The target was the Pirin N-terminal domain-containing protein from Geodermatophilaceae.

Target sequence: MTGLAGRTLLEPGDGSLGPLLRVTDDRLAPATGYGRHEHRAVDVVAVVLAGSLTHAWEEGAPMAAGDVGVLRAGTGLAHDEVAGPDGARVVQTYLRAADPAAPPSHAVLRAARGWVDLGRPDARLWVGDDGPGVPDGVVLRPDAGPVLVWRVDRSRPSWSEG

Starting minibinder sequence: MASEILEEVIARDREDAKRLVDEILRKYGLDDPDNVYDFSDRGFRIYIPPAKLRGRDRDTYVFIDGERLDDGRWRIRLRRRRR

Computed backbone of the complex, before any changes:
């Protein structure tokens, strides 16, 4: 895809990180989208590092640098995410849905820094210039971006690898 | 370390791939509202909760992956990996 350059930062193939399935660092050219795609039973957490991103979905709110978006796909959503006129840089995290039976929803946390409240007990995200130095934190350091630290409940997720 | 391929099929296009994935899930008794779907124009991954794997729930990891081939067809694989 000529207008999208993505790099996988983490994809636990063994399911060892509880609800955390995948993290990508994506760069989108101006007005470029991911293309049509579908989610079900996943929460997609977007940390916007630069530019802006809009969901091609009526309930989706636009996001800009400094925002954290939480797309809860629930029972299912087909959409496209499209970068604004300055493009976008977005770190996308895929979590097993906290409530897979819920209707789709989207929330945007503006200018989110520090520990970000995702409304679920089994996953917490830190966004900052330095990491909080917690045991068992999953530390991600995208180039020229903030430090991201995930803490997840690893102890008995229903979908983790045995 | 390498996954075992339990089934591999070639779909004509993206919609056919979605249909065939549903058929594979039903065939193996893996259809579940908790399955995580991530379908895009280039590929997909479907994560199946370990609790749905009969007799081996804690000992295996099962997923379906797919990729779009250069000619627009889709290669779909149901895989299992033991821990």
């Amino acid at each position: 895809m000529t207008g999208l350059a993505g790099r996988t930062l983490l994809e636990p193939g063994d399911g060892s990180l509880g609800p955390l399935l995948r993290v990508t660092d994506d760069r989108l050219a101006p007005a470029t989208g991911y293309g049509r795609h579908e989610h079900r039973a996943v929460d997609v957490v977007a940390v916007v590092l630069a530019g802006s991103l809009t969901h091609a979905w009526e309930e989706g709110a636009p996001m800009a640098a400094g925002d954290v978006g939480v797309l809860r796909a629930g029972t299912g959503l087909a959409h496209d995410e499209v970068a604004g006129p300055d493009g976008a840089r977005v770190v996308q995290t895929y979590l097993r849905a906290a409530d897979p039976a819920a209707p789709p929803s989207h929330a945007v946390l503006r200018a989110a820094r520090g520990w970000v409240d995702l409304g679920r007990p089994d996953a917490r995200l830190w966004v900052g210039d330095d990491g909080p130095g917690v045991p068992d934190g999953v530390v991600l350091r995208p180039d020229a971006g903030p430090v991201l630290v995930w803490r997840v409940d690893r102890s008995r997720p229903s979908w983790s690898e045995g | 370390m390498a996954s075992e391929i339990l089934e591999e099929v070639i779909a004509r296009d993206r919609e056919d791939a979605k249909r065939l994935v549903d058929e594979i899930l039903r065939k193996y008794g893996l259809d579940d509202p908790d399955n995580v779907y991530d379908f895009s124009d280039r590929g997909f991954r479907i994560y199946i909760p370990p609790a749905k794997l009969r007799g081996r729930d804690r000992d295996t990891y099962v997923f379906i992956d797919g990729e779009r081939l250069d000619d627009g067809r889709w290669r779909i694989r149901l895989r299992r990996r033991r821990r």

However plausible they seem, the structures and binding effects described here were all computed, not measured.

The first candidate carried Y37→G, and predicted affinity fell. In the starting design, Y37 sat on the binder's second strand, where it made a backbone-to-backbone hydrogen bond with target R40 and rested against that residue. With glycine, the binder could not be placed reliably on the target. Glycine offers no side chain for packing and makes a strand more flexible, and either effect could have been responsible. The starting design remained the incumbent.

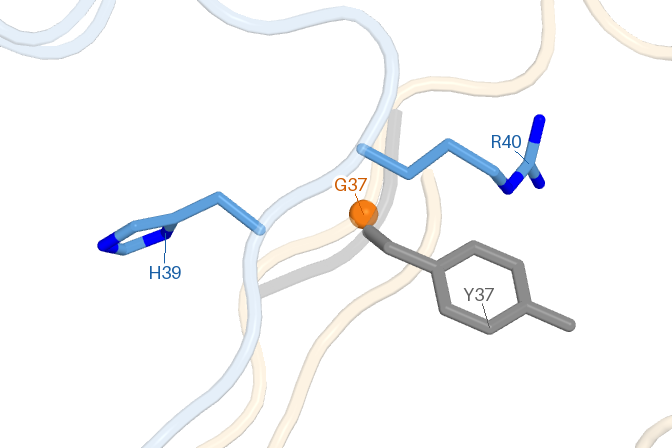
Y37→G near target H39 and R40, with the old side chain in gray, the new residue in orange and target residues in blue. Each close-up shows one of several predicted models, with close polar atoms joined by dashes; some don't hold up in repeat predictions, and the text doesn't count them.

With D38→L, one position along the same strand, predicted affinity rose. The aspartate had formed a salt bridge with target R22 and a hydrogen bond to target H39. Leucine gave up both and packed against target H39, V42 and Y94, while binder Y47 gained contact with target G13. Covering this partly hydrophobic patch was probably worth more than the polar pairings, which require a charged group to shed water. This candidate became the incumbent.

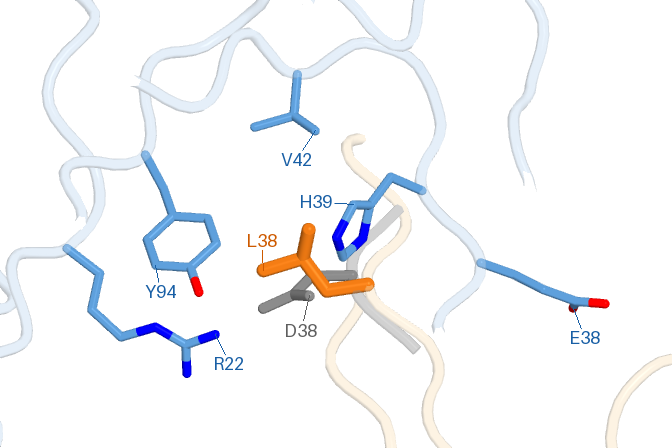
D38→L among target R22, E38, H39, V42 and Y94.

Y37→L left predicted affinity about the same. Like tyrosine, leucine kept the backbone hydrogen bond with target R40 and lay against it. Elsewhere, binder R58 gained a salt bridge with target E161. Taken with the glycine result, this suggested that position 37 needed some bulk but not necessarily an aromatic ring. The incumbent kept its tyrosine.

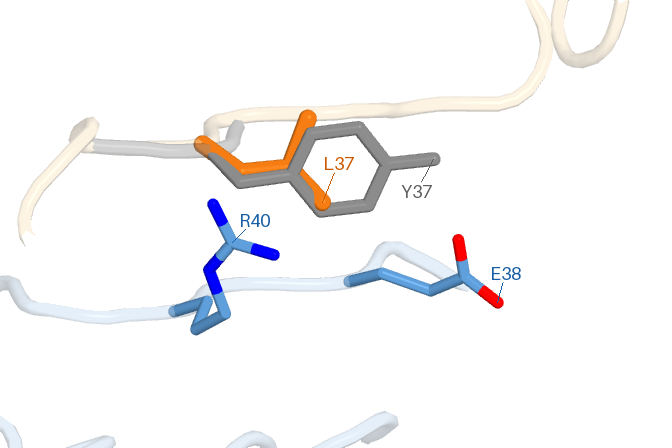
Y37→L beside target E38 and R40.

The loop substitution D41→Y made predicted affinity fall. Aspartate had only grazed target G35 and R36, whereas tyrosine packed against target L4. Other contacts shifted too. Binder D32 and Y37 gained backbone hydrogen bonds to target R40 and H39, respectively, and binder L38 exchanged target H39 for R22. Binder R14 lost a salt bridge with target E38, and binder V36 lost contact with target R96. The large ring may have reached its new partner at the expense of the central fit, and it was not retained.

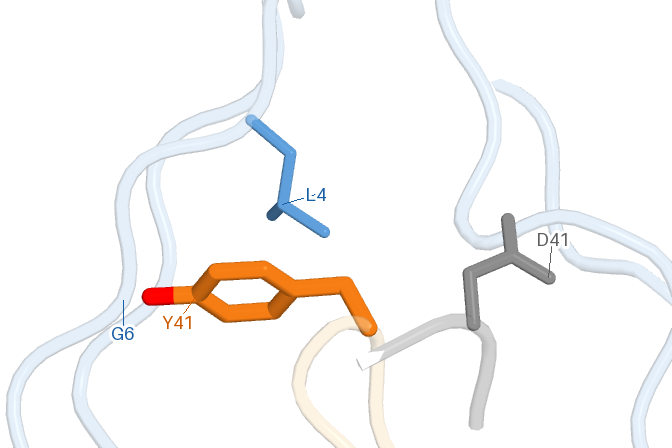
D41→Y with target L4 and G6, the old binder superimposed on the new pose.

Predicted affinity held steady after R42→E, a charge reversal in the same loop. Both side chains leaned on target M1, and binder D32 picked up a backbone hydrogen bond to target R40. The sign of the charge seemed to matter little here, and the incumbent stayed.

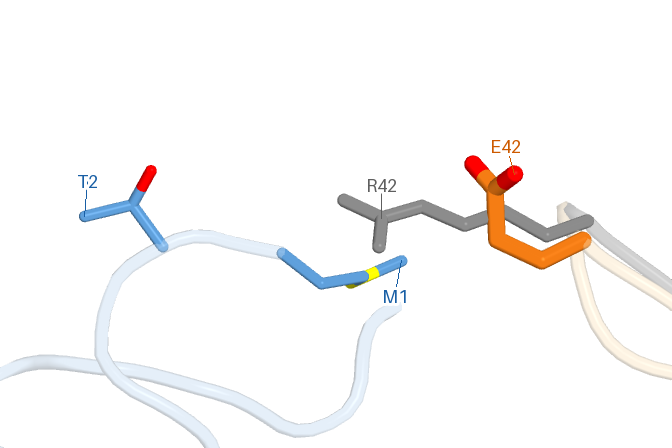
R42→E next to target M1 and T2.

V36→K, on the second strand, brought a steep fall in predicted affinity. Valine had nestled among target L21, A41, V42 and R96, and the lysine candidate yielded no trustworthy bound arrangement. A long, positive side chain probably suited neither the space nor the chemistry of a mostly hydrophobic site bordered by arginine. Valine was kept.

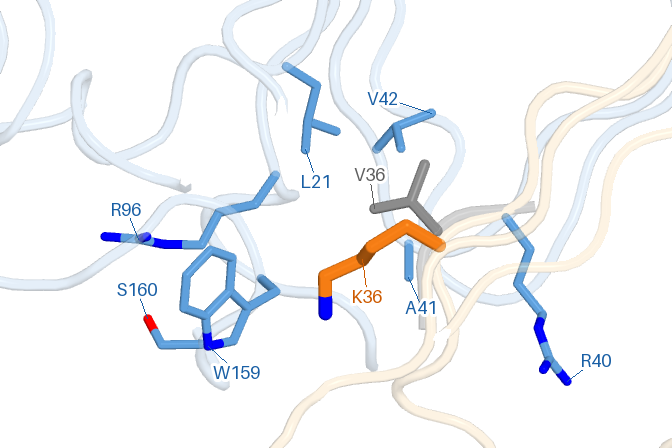
V36→K with target residues including L21, A41, V42 and R96.

The next candidate introduced L53→Q in the binder's second helix, and predicted affinity rose. Neither residue made a lasting target contact in this comparison. Elsewhere, binder E15 came near the similarly charged target E38, and binder R83 lost its packing against target D14. Neither change looked favorable, so the contacts did not explain the gain. Q53 joined L38 in the incumbent.

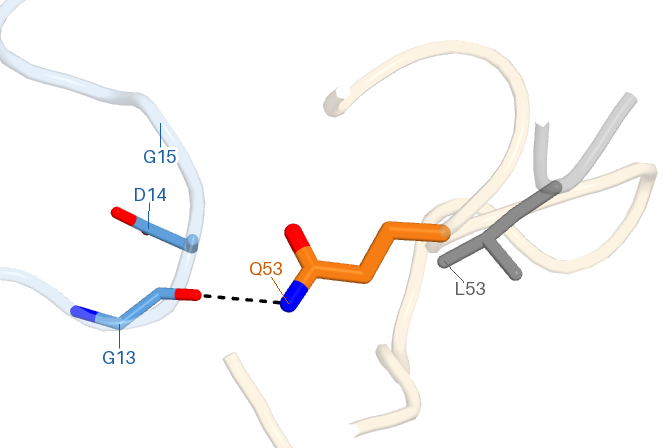
L53→Q with target G13, D14 and G15.

Back on the second strand, predicted affinity fell with L38→N. Asparagine hydrogen-bonded to target H39 and still touched target Y94, but lacked leucine's packing against target H39 and V42. Leucine had now outperformed two polar residues of similar size, one charged and one neutral, strengthening the inference that this patch preferred a hydrophobic partner. L38 stayed.

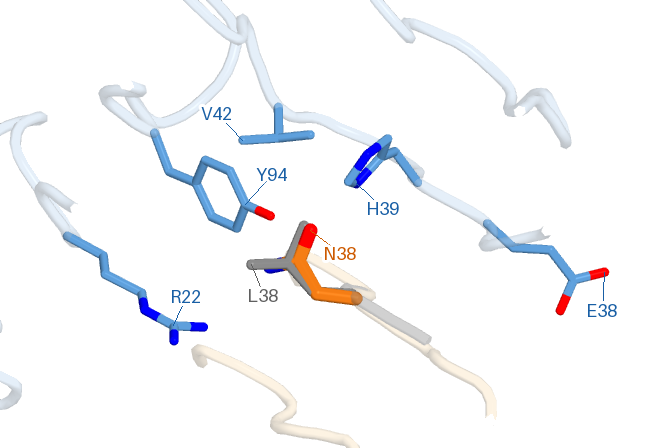
L38→N surrounded by target R22, E38, H39, V42 and Y94.

When N35→M was made in the loop leading into that strand, predicted affinity fell sharply. Asparagine had only brushed target R40 and A41, yet with methionine no dependable model of the complex emerged. Such light contacts did not account for so large a loss. Asparagine can adopt turn conformations that most residues disfavor, so it may have helped position the strand. It remained in the incumbent.

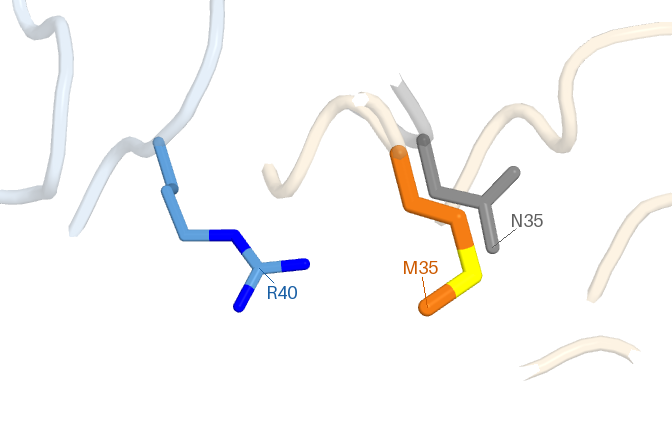
N35→M close to target R40.

F39→I, on the second strand, led to a fall in predicted affinity. Isoleucine preserved the backbone hydrogen bond with target E38 and added packing against it. However, binder K18 lost its salt bridge to that glutamate, while the like-charge approach of binder E15 also disappeared. Replacing the ring with a branched side chain may have altered how the binder's first helix sat against the target. Phenylalanine was retained.

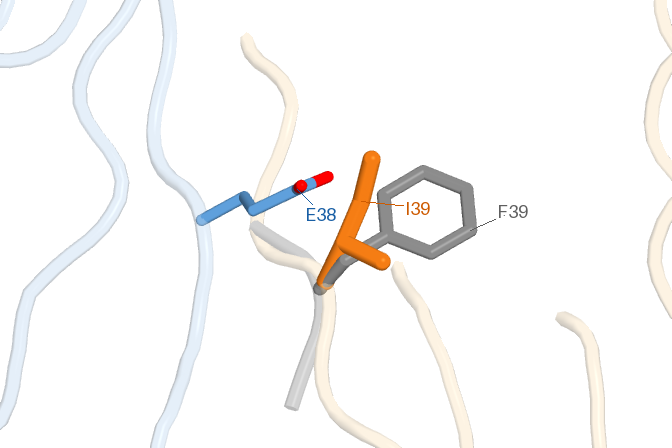
F39→I alongside target E38.

For the candidate bearing Y37→E, predicted affinity fell. Glutamate maintained the backbone hydrogen bond and packing with target R40 and added a salt bridge to it. Binder P33 and N35 also gained backbone hydrogen bonds to that arginine, so the contacts alone did not explain the result. One reading fitted every variant here: tyrosine and leucine supplied a broad, uncharged surface that glycine and glutamate could not. The incumbent was unchanged.

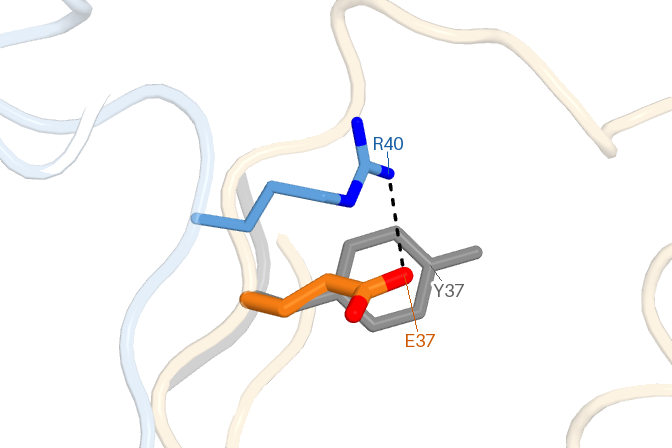
Y37→E and target R40.

R54→K, in the second helix, made no clear difference to predicted affinity. Arginine had made glancing contact with target S160, and lysine found no steady partner. The substitution conserved the charge and apparently sacrificed little, but it was not carried forward.

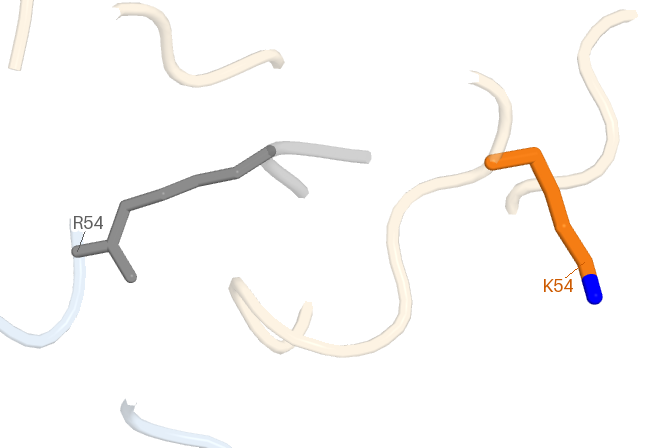
R54→K, with the old binder overlaid on the new pose and no target residue near enough to draw.

On the binder's fourth strand, Y61→D caused predicted affinity to fall. Tyrosine had lain across target G13 and D14, whereas aspartate reached only D14. A flat ring can cover the backbone exposed at a glycine. The shorter aspartate lost that cover and put a negative charge near another, both plausible costs. Y61 was kept.

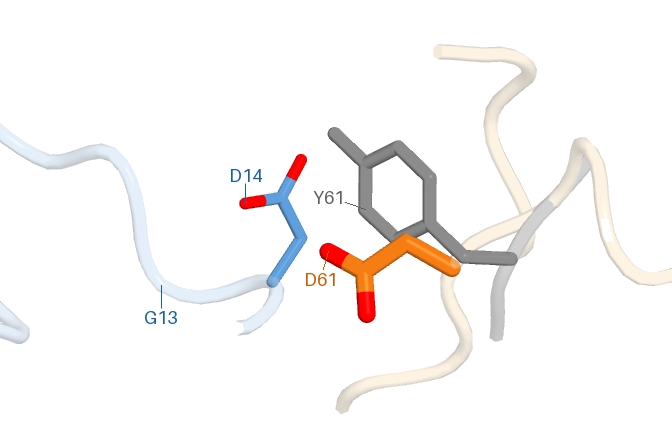
Y61→D facing target G13 and D14.

Predicted affinity rose with P49→S, in the loop before the second helix. Proline and serine each made only marginal contact with target R96, but the neighboring binder P50 gained packing against target R96 and P157. Removing one of two consecutive prolines may have freed the backbone enough for the other to settle against the target. The new incumbent carried D38→L/P49→S/L53→Q.

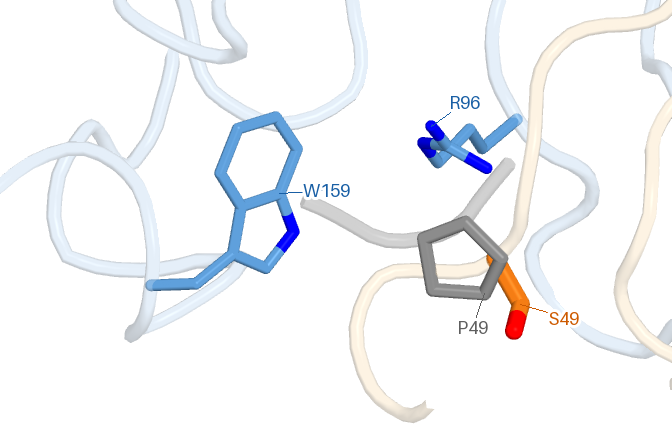
P49→S near target R96 and W159.

After D34→A, predicted affinity was essentially level. This loop aspartate had skimmed target A41, R96 and P100. Alanine packed against target P100 and W159, but binder P50 lost contact with target P157. The gain and loss may have offset each other, and the incumbent stood.

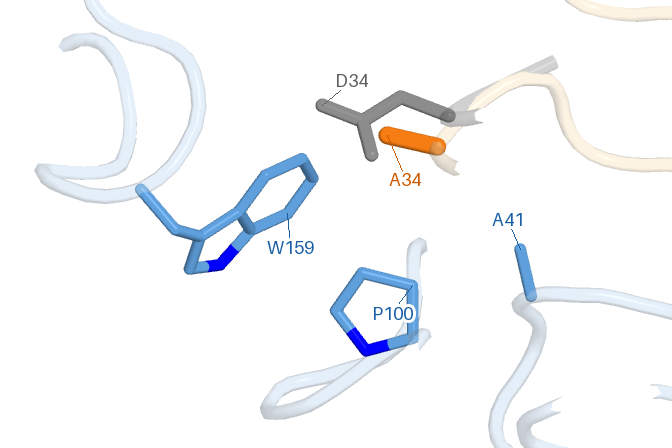
D34→A with target A41, P100 and W159.

The substitution I48→V also left predicted affinity about where it had been. Both residues hydrogen-bonded to target R96 through the backbone of this binder loop, which may explain why a shorter side chain was tolerated, even though binder P50 again lost contact with target P157. Isoleucine stayed.

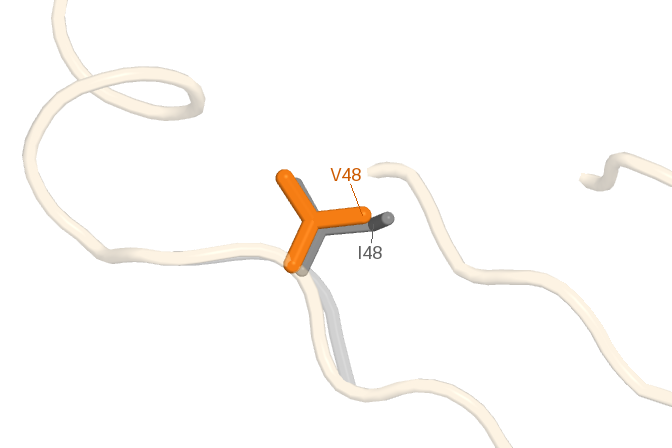
I48→V, with no target residue close enough to be shown.

With R83→K, at the binder's C-terminus, predicted affinity showed no appreciable change. Arginine had packed against target D14 and W159 and hydrogen-bonded to their backbones. Lysine kept only the packing against D14. Contacts made by a mobile chain end may have contributed little, and the substitution was not adopted.

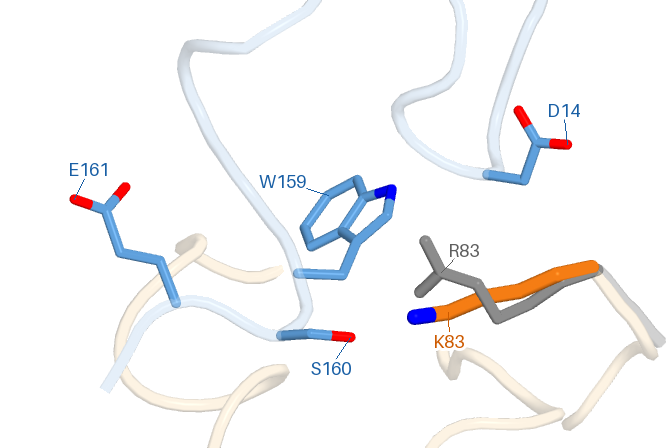
R83→K amid target D14, W159, S160 and E161.

The best design overall was the incumbent carrying D38→L/P49→S/L53→Q. Its predicted affinity had risen far above that of the starting design, and its interface was modelled with confidence.

Final sequence: MASEILEEVIARDREDAKRLVDEILRKYGLDDPDNVYLFSDRGFRIYISPAKQRGRDRDTYVFIDGERLDDGRWRIRLRRRRR

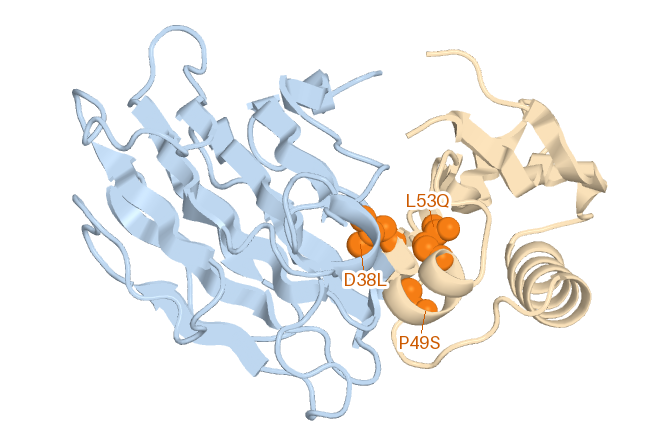
The whole final complex, with the target in pale blue, the binder in pale orange and the side chains that differ from the start as orange spheres.

The predictions favored a binder built around a strand at positions 36 to 39, whose backbone paired with target R40 and E38. Along it, they preferred a compact hydrophobic valine at 36, a bulky uncharged tyrosine or leucine at 37, leucine at 38 against target H39, V42 and Y94, and phenylalanine over isoleucine at 39. Beyond the strand, they favored binder N35 in the preceding loop, an aromatic ring at 61 over target G13 and D14, and serine at 49, with binder P50 resting on target R96, P157 and W159. Glutamine was preferred to leucine at 53 for unclear reasons, although it touched target W159 in the final model. That model also had salt bridges from binder R14 and K18 to target E38, while binder R45 and Y47 engaged target E11, but no substitution tested those positions.

Binder positions 34, 42, 48, 54 and 83 tolerated the substitutions tried. The predictions argued against lysine at 36 and methionine at 35 above all, and also against glycine or glutamate at 37, small polar residues at 38, a large ring at 41 and aspartate at 61. On the central strand, they rewarded well-fitted nonpolar packing more than added side-chain hydrogen bonds or salt bridges.